A nanobody against a bacterial AraC effector-binding domain-containing protein

Let's begin with a tryptophan. It sat on a helix of our target, a bacterial AraC effector-binding domain-containing protein, one turn from a phenylalanine, in a site that also held acidic side chains and a loop methionine. All the structures and binding effects here were computed rather than measured, and they may be mistaken.

Here was the target: MKNIEPFKIIEIATETTNDSGKAAQDLGKLWEKFFTENIIGKIPNKKSDEIYSIYTDYESNYKGKYTCVIGLKVDSLTDIPEDLVGREFKGGEYLKFIAKGEMPKAVQDTWQEIWAKDETLNRSYTADFEVYDEKSQLGENSEVEIFIAVS

And here was the starting nanobody: QVQLVESGGGLVQAGGSLRLSCAASGRTSSIYAMGWFRQAQGKEREFVATIVVSDGKTYYTNSVKGRFTISRDDATNTVYLQMNSLKPEDTAIYYCAASRSSGYYSVFDKRAMAYWGQGTQVTVSS

Computed backbone of the complex, before any changes:
């Protein structure tokens, strides 16, 4: 159990669902946009180089619609570039999972575990997130931390 | 234990063309994607173009789309970057890079690259 302090993100986002591979397609396009439009270079006042993939605005649970967000933590939301969005996340109590292995399979397998335990985890469905840094791209040795909001 | 050697840089006038090459040697079967990053003076190294070895899918940063073309010769493990309609803002050191693993951003993010070349200078005069 980890307590996460409030944090600010400048980001791009899309709505999606887990139905019939839609999330994988929409996330792929969002990640592609993130790099091909040099979103990292547009974000001012970055706190770190970690890339956050955030799932929020849940219509219901993991079976419904939700918003995917990709962005970086920032110190301030006072200067948001025209085509980007700023959001605050209030934090709270989280469970941490570590996806280990080849990506994207390791992350997908970890989410399957989370969904299988959904009712026993007491998920709050506020905002859940993945943190990407140098460890996330080491082939079979890759690690991605996944944070699940709980109550 | 993968070596990447770039060639083909130089000085060219705006509107001109250059072709960069990057030859991979060593344990090249471990390579998932190969591509190019560039670093202008005083700026961070940025993604330019990448090609995935297994299926040939290509990706480009928007500022070079339509002007640059990445390609790969499977027999020689060599990638090429054909750079047309060059602009002064394309002036940079161009680095060949290769990733070992798949993932959504493993073809884009400099931190996902396991191997780097030494770089080749491209200078575009006005």

Numbering ran sequentially along each chain, following no antibody scheme. The nanobody's third binding loop, CDR3, supplied most of the starting interface.

1. We began with two CDR3 swaps, Y to W at position 105 and D to E at position 109. The tyrosine had touched target W31, F35, Y132 and Q137, and the aspartate F35. For this mutant, we expected stronger binding than the starting design's, so it became the current lead. Both positions kept their partners, the tryptophan also reached target I51, and binder E46 gained a hydrogen bond to target N38. The larger ring probably covered the aromatic patch better, though neither swap was tested alone.

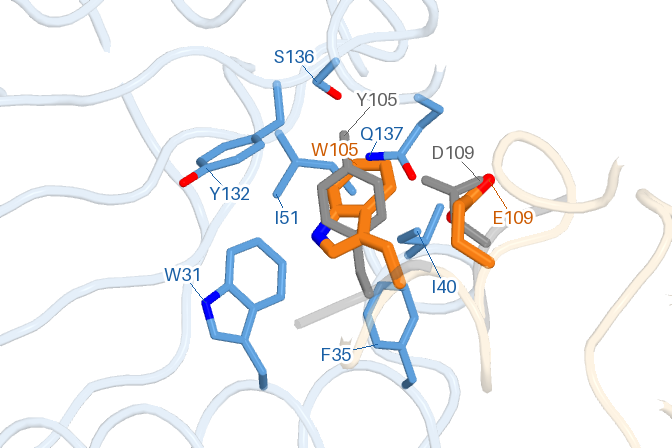
Y to W at position 105 and D to E at position 109 near target W31, F35 and I51, with old side chains gray, new ones orange and target residues blue. Each close-up shows one of several predicted models, with close polar atoms joined by dashes; the text follows the consensus of the predictions, so the two can differ.

2. Next came V to P at position 107, with E back to D at position 109. The valine had made no lasting contact, while the glutamate lay against target F35. Together these swaps strengthened predicted binding, and both were carried forward. The proline stayed clear of the target, and binder D109 added a hydrogen bond to target Q137. Binder F47 met target T36, binder Y104 reached L27, and binder S102 bonded to the M103 backbone, while the N38 bond and packing against target I51 and D49 disappeared. Proline may have stiffened the loop helpfully, or the shorter acid may have fitted better.

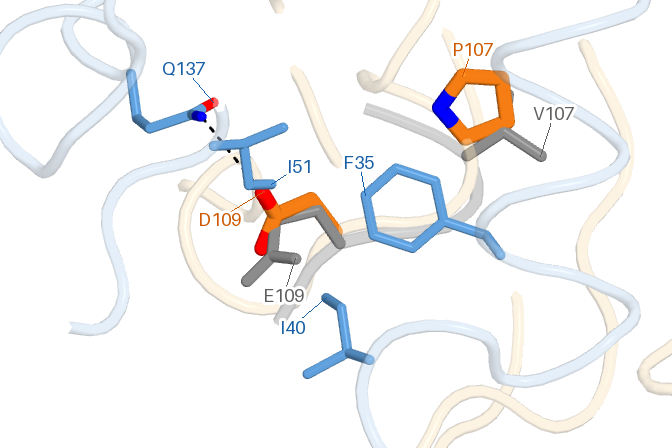
V to P at position 107 and E to D at position 109, with target F35, I51 and Q137.

3. Now consider Y to L at position 104, where the ring had rested against target L27, G28, W31 and P104. For the binder carrying leucine, modelled association was disfavored relative to the current lead. Of those partners only W31 remained, although binder S101 gained a hydrogen bond to the backbone of target G139. Leucine likely lacked the reach and flat face to cover the helix where G28 left room.

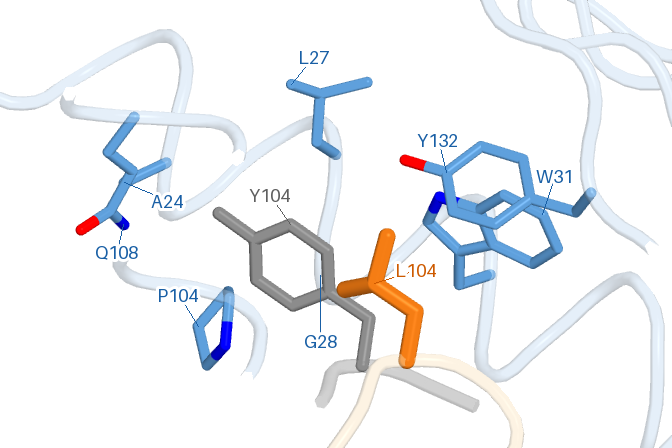
Y to L at position 104, with target L27, G28, W31 and P104.

4. Over in CDR2, Y to F at position 59 removed the hydroxyl from a ring touching target E32. We expected this mutant to bind about as well as the current lead, which stayed in place. Phenylalanine kept the contact, suggesting that the hydroxyl contributed little.

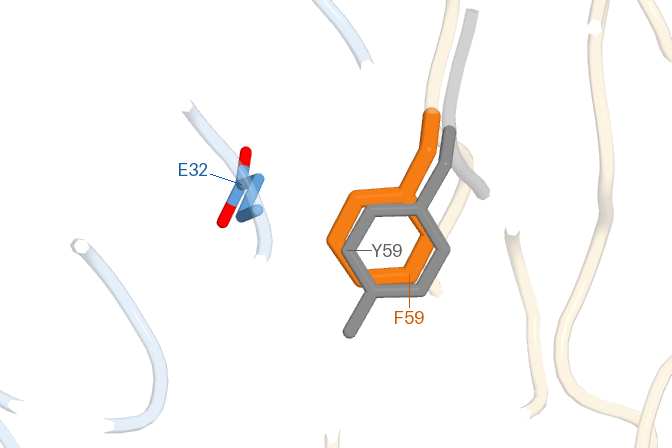
Y to F at position 59, beside target E32.

5. Back in CDR3, W to Y at position 105 came with S to G at position 106. The tryptophan had touched target W31, F35, M103, Y132 and Q137, hydrogen-bonding to the last; the serine had no regular partner. The pair weakened predicted binding. Tyrosine kept the Q137 bond but no longer packed against M103 or Q137. Binder S102 lost its bond, binder Y104 traded target G28 for V107, and binder E44 approached the like-charged target D49, although the N38 bond returned. A smaller ring, a looser loop or both could have been responsible.

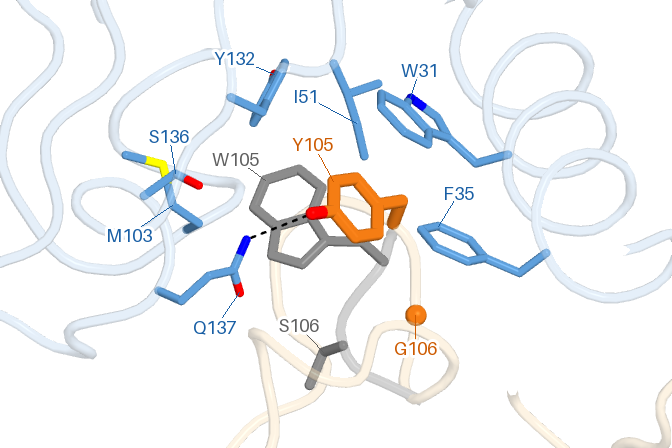
W to Y at position 105 and S to G at position 106, with target W31, F35, M103 and Q137.

6. What about F to G at position 108? That ring had leaned on target E32 and F35. For this binder, computed association was heavily disfavored relative to the current lead, and no reliable bound arrangement emerged. Glycine presumably removed important packing against the helix and may also have loosened the loop.

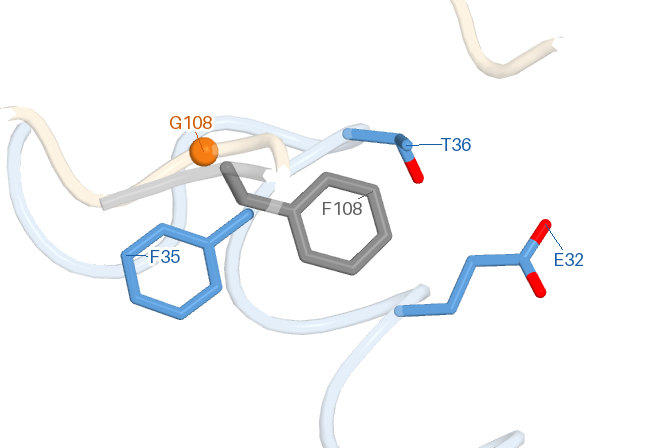
F to G at position 108, overlaid on the earlier design's pose, with target E32, F35 and T36.

7. This mutant combined Y to R at position 104 with A to D at position 112. The tyrosine had covered target L27, G28, W31 and P104, while the alanine only grazed Q137. We expected far weaker binding than the current lead's. The binder could not be placed with confidence. Putting a charge on a nonpolar patch was a plausible cause, but the aspartate could also have contributed.

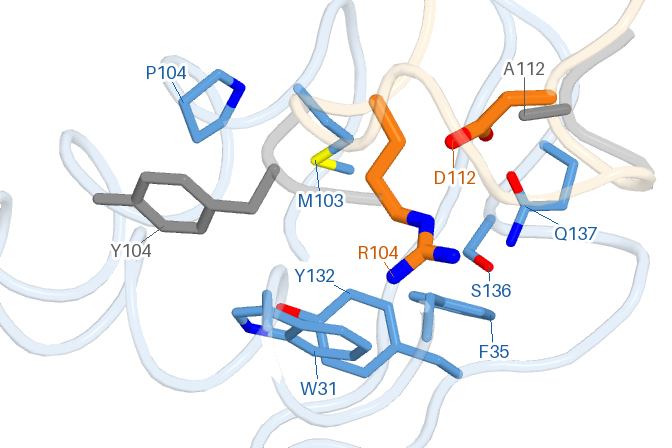
Y to R at position 104 and A to D at position 112, overlaid on the earlier design's pose, with target W31, P104 and Q137.

8. Then we had S to Y at position 102 and D to V at position 109. The serine had hydrogen-bonded to the backbone of target M103; the aspartate had touched F35 and bonded to Q137. These swaps sharply weakened predicted binding, leaving no trustworthy complex to inspect. Losing two small hydrogen-bonding side chains at once may have been too costly.

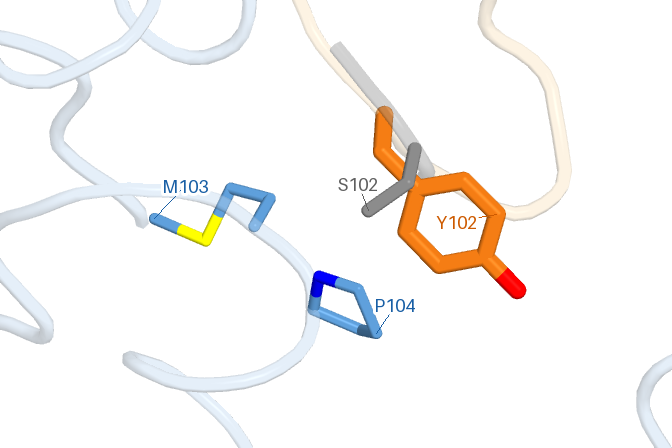
S to Y at position 102, with target M103 and P104.

9. Here neighbors changed together, Y to I at position 104 and W to Y at position 105. Between them, the old rings had spanned target L27, G28, W31, F35, M103, P104, Y132 and Q137. For the binder carrying both, modelled association was strongly disfavored relative to the current lead. Its placement was uncertain, but I suspected that shrinking both side chains left too little surface around target W31.

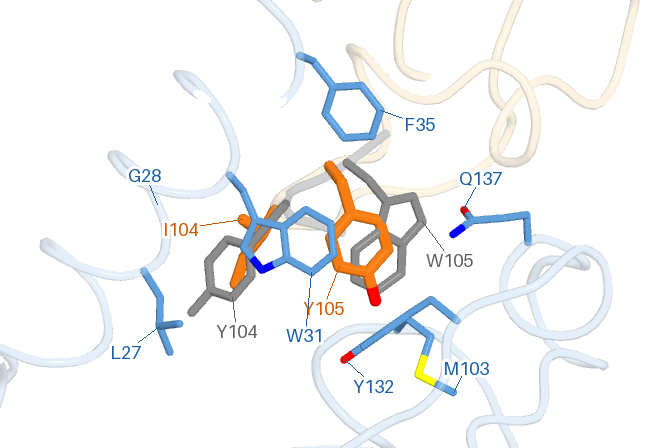
Y to I at position 104 and W to Y at position 105, with target L27, W31, F35 and Y132.

10. S to Y at position 102 appeared again, now with A to N at position 112. The serine had bonded to target M103, and the alanine had brushed Q137. For this mutant, we expected binding far below the current lead's. No dependable complex was found. The tyrosine shared with mutant 8 suggested crowding beside the target's loop, although that swap was never made alone.

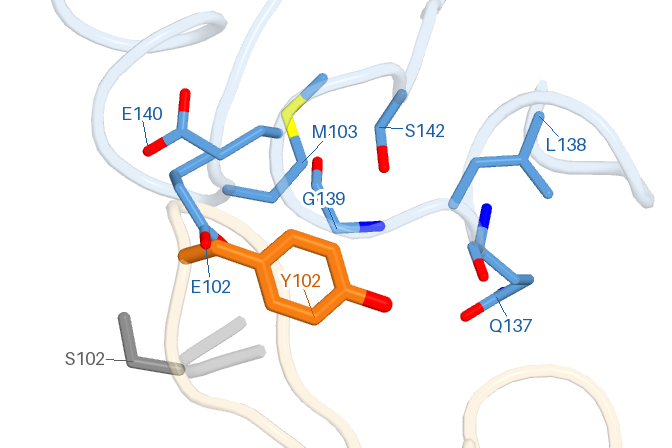
S to Y at position 102, overlaid on the earlier design's pose, with target E102, M103 and G139.

11. G to A at position 103 added a methyl group where the binder's backbone had hydrogen-bonded to that of target M103. The swap strengthened predicted binding, and this mutant became the current lead. In place of that bond, alanine nestled against target M103 and P104. Binder S101 took over from S102 in bonding to the M103 backbone, and binder Y104 reached target A24. The methyl probably filled a small nonpolar gap.

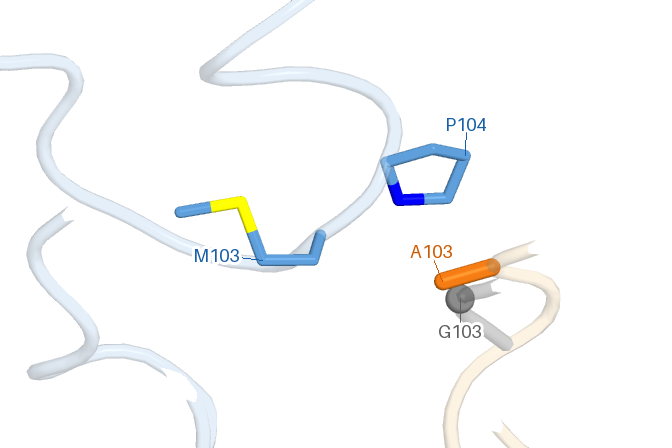
G to A at binder position 103, with target M103 and P104.

12. A to M at position 103 then lengthened the side chain lying against target M103 and P104. For this binder, computed association was disfavored relative to the current lead. Methionine kept both partners and binder A112 met target Q137, but binder W105 lost its contact with target M103 and its bond to Q137. The extra bulk may have nudged the tryptophan aside.

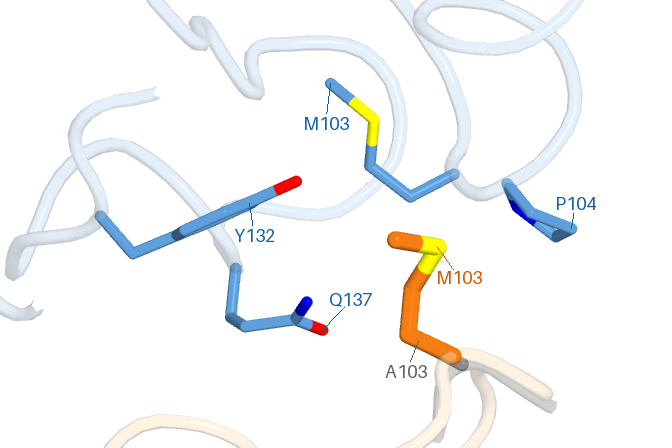
A to M at binder position 103, with target M103, P104, Y132 and Q137.

13. Y to K at position 32, in CDR1, came with D to L at position 109. The tyrosine had no persistent target contact, and the aspartate had touched target F35. We expected much weaker binding than the current lead's. Without a credible bound structure, contacts could not explain why, though this was again a mutant with a nonpolar residue at 109.

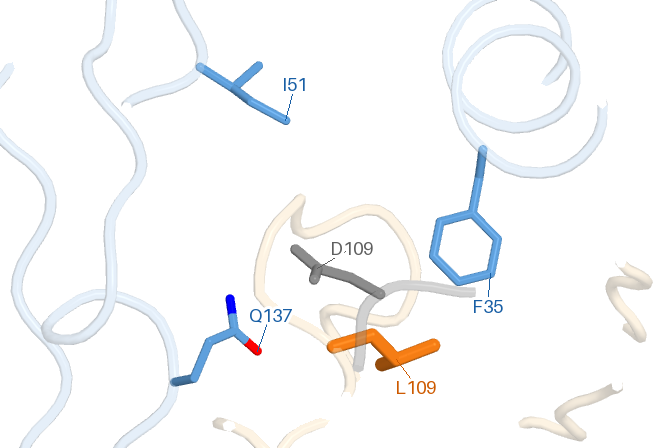
D to L at position 109, with target F35, I51 and Q137.

14. S to D at position 101 replaced the serine that bonded to the backbone of target M103. The swap weakened modelled binding. Aspartate touched that methionine without the bond and sat close to target E102. Binder A103 lost its contact with target M103, and binder W105 its bond to Q137, although binder D109 and A112 gained bonds to that glutamine. Repulsion between the acids, along with the lost interactions, likely outweighed those gains.

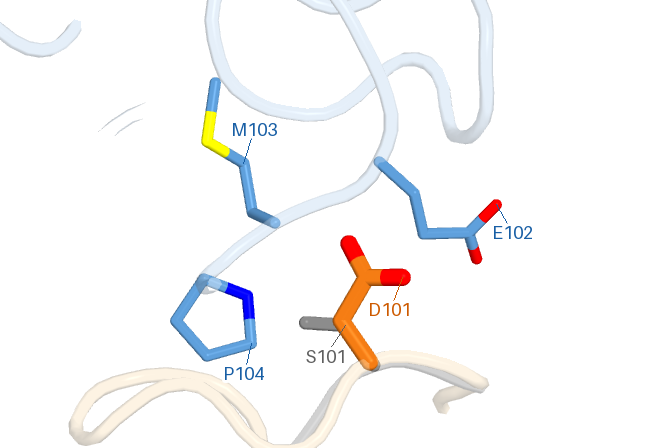
S to D at position 101, with target E102, M103 and P104.

15. Now take Y to P at position 104 with W to F at position 105. The tyrosine had covered target A24, L27, G28 and W31; the tryptophan had touched W31, F35, M103 and Y132 and bonded to Q137. For this binder, predicted association was greatly disfavored relative to the current lead. Proline reached only W31, while phenylalanine lost M103 and touched Q137 without bonding. New bonds from binder D109 and A112 to target Q137 apparently could not make up for the reduced aromatic surface.

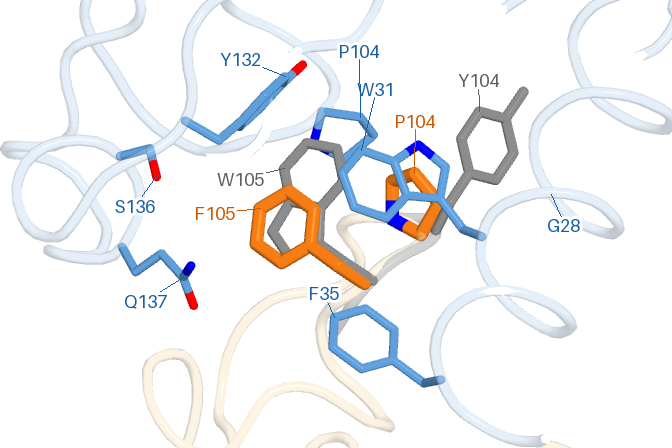
Y to P at position 104 and W to F at position 105, with target G28, W31, F35 and Y132.

The best design overall was mutant 11, predicted to bind far better than the start. It carried G to A at position 103, Y to W at position 105 and V to P at position 107.

Its sequence was: QVQLVESGGGLVQAGGSLRLSCAASGRTSSIYAMGWFRQAQGKEREFVATIVVSDGKTYYTNSVKGRFTISRDDATNTVYLQMNSLKPEDTAIYYCAASRSSAYWSPFDKRAMAYWGQGTQVTVSS

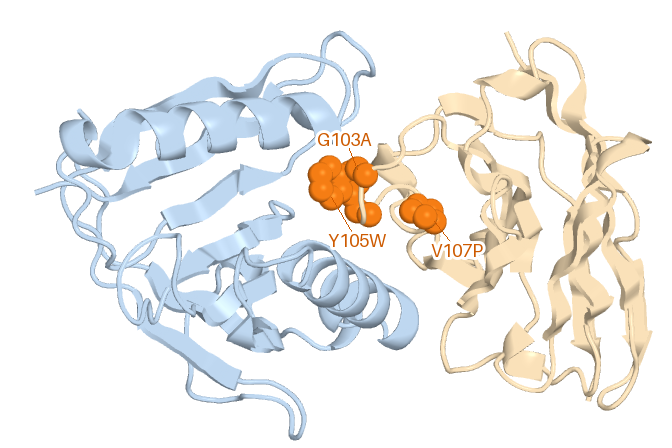
The final complex, with the target pale blue, the binder pale orange and side chains that differed from the start as orange spheres.

So what did this target want? The predictions favored broad aromatic side chains around its W31 and F35: binder Y104 along the helix, W105 reaching toward target Y132 and Q137, and F108 against target E32 and F35. Single swaps supported Y104 and F108, whereas the case for W105 and P107 rested on paired ones. Beside target M103, the predictions favored small, uncharged binder residues: serine at 101, probably serine at 102, and alanine over glycine or methionine at 103. Either tyrosine or phenylalanine served at binder position 59, and every lead kept an acid at 109. The things to avoid were stripping the rings from 104 or 108, adding bulk beyond a methyl at 103, placing an acid beside target E102 and, less certainly, putting a large residue at 102 or a nonpolar one at 109.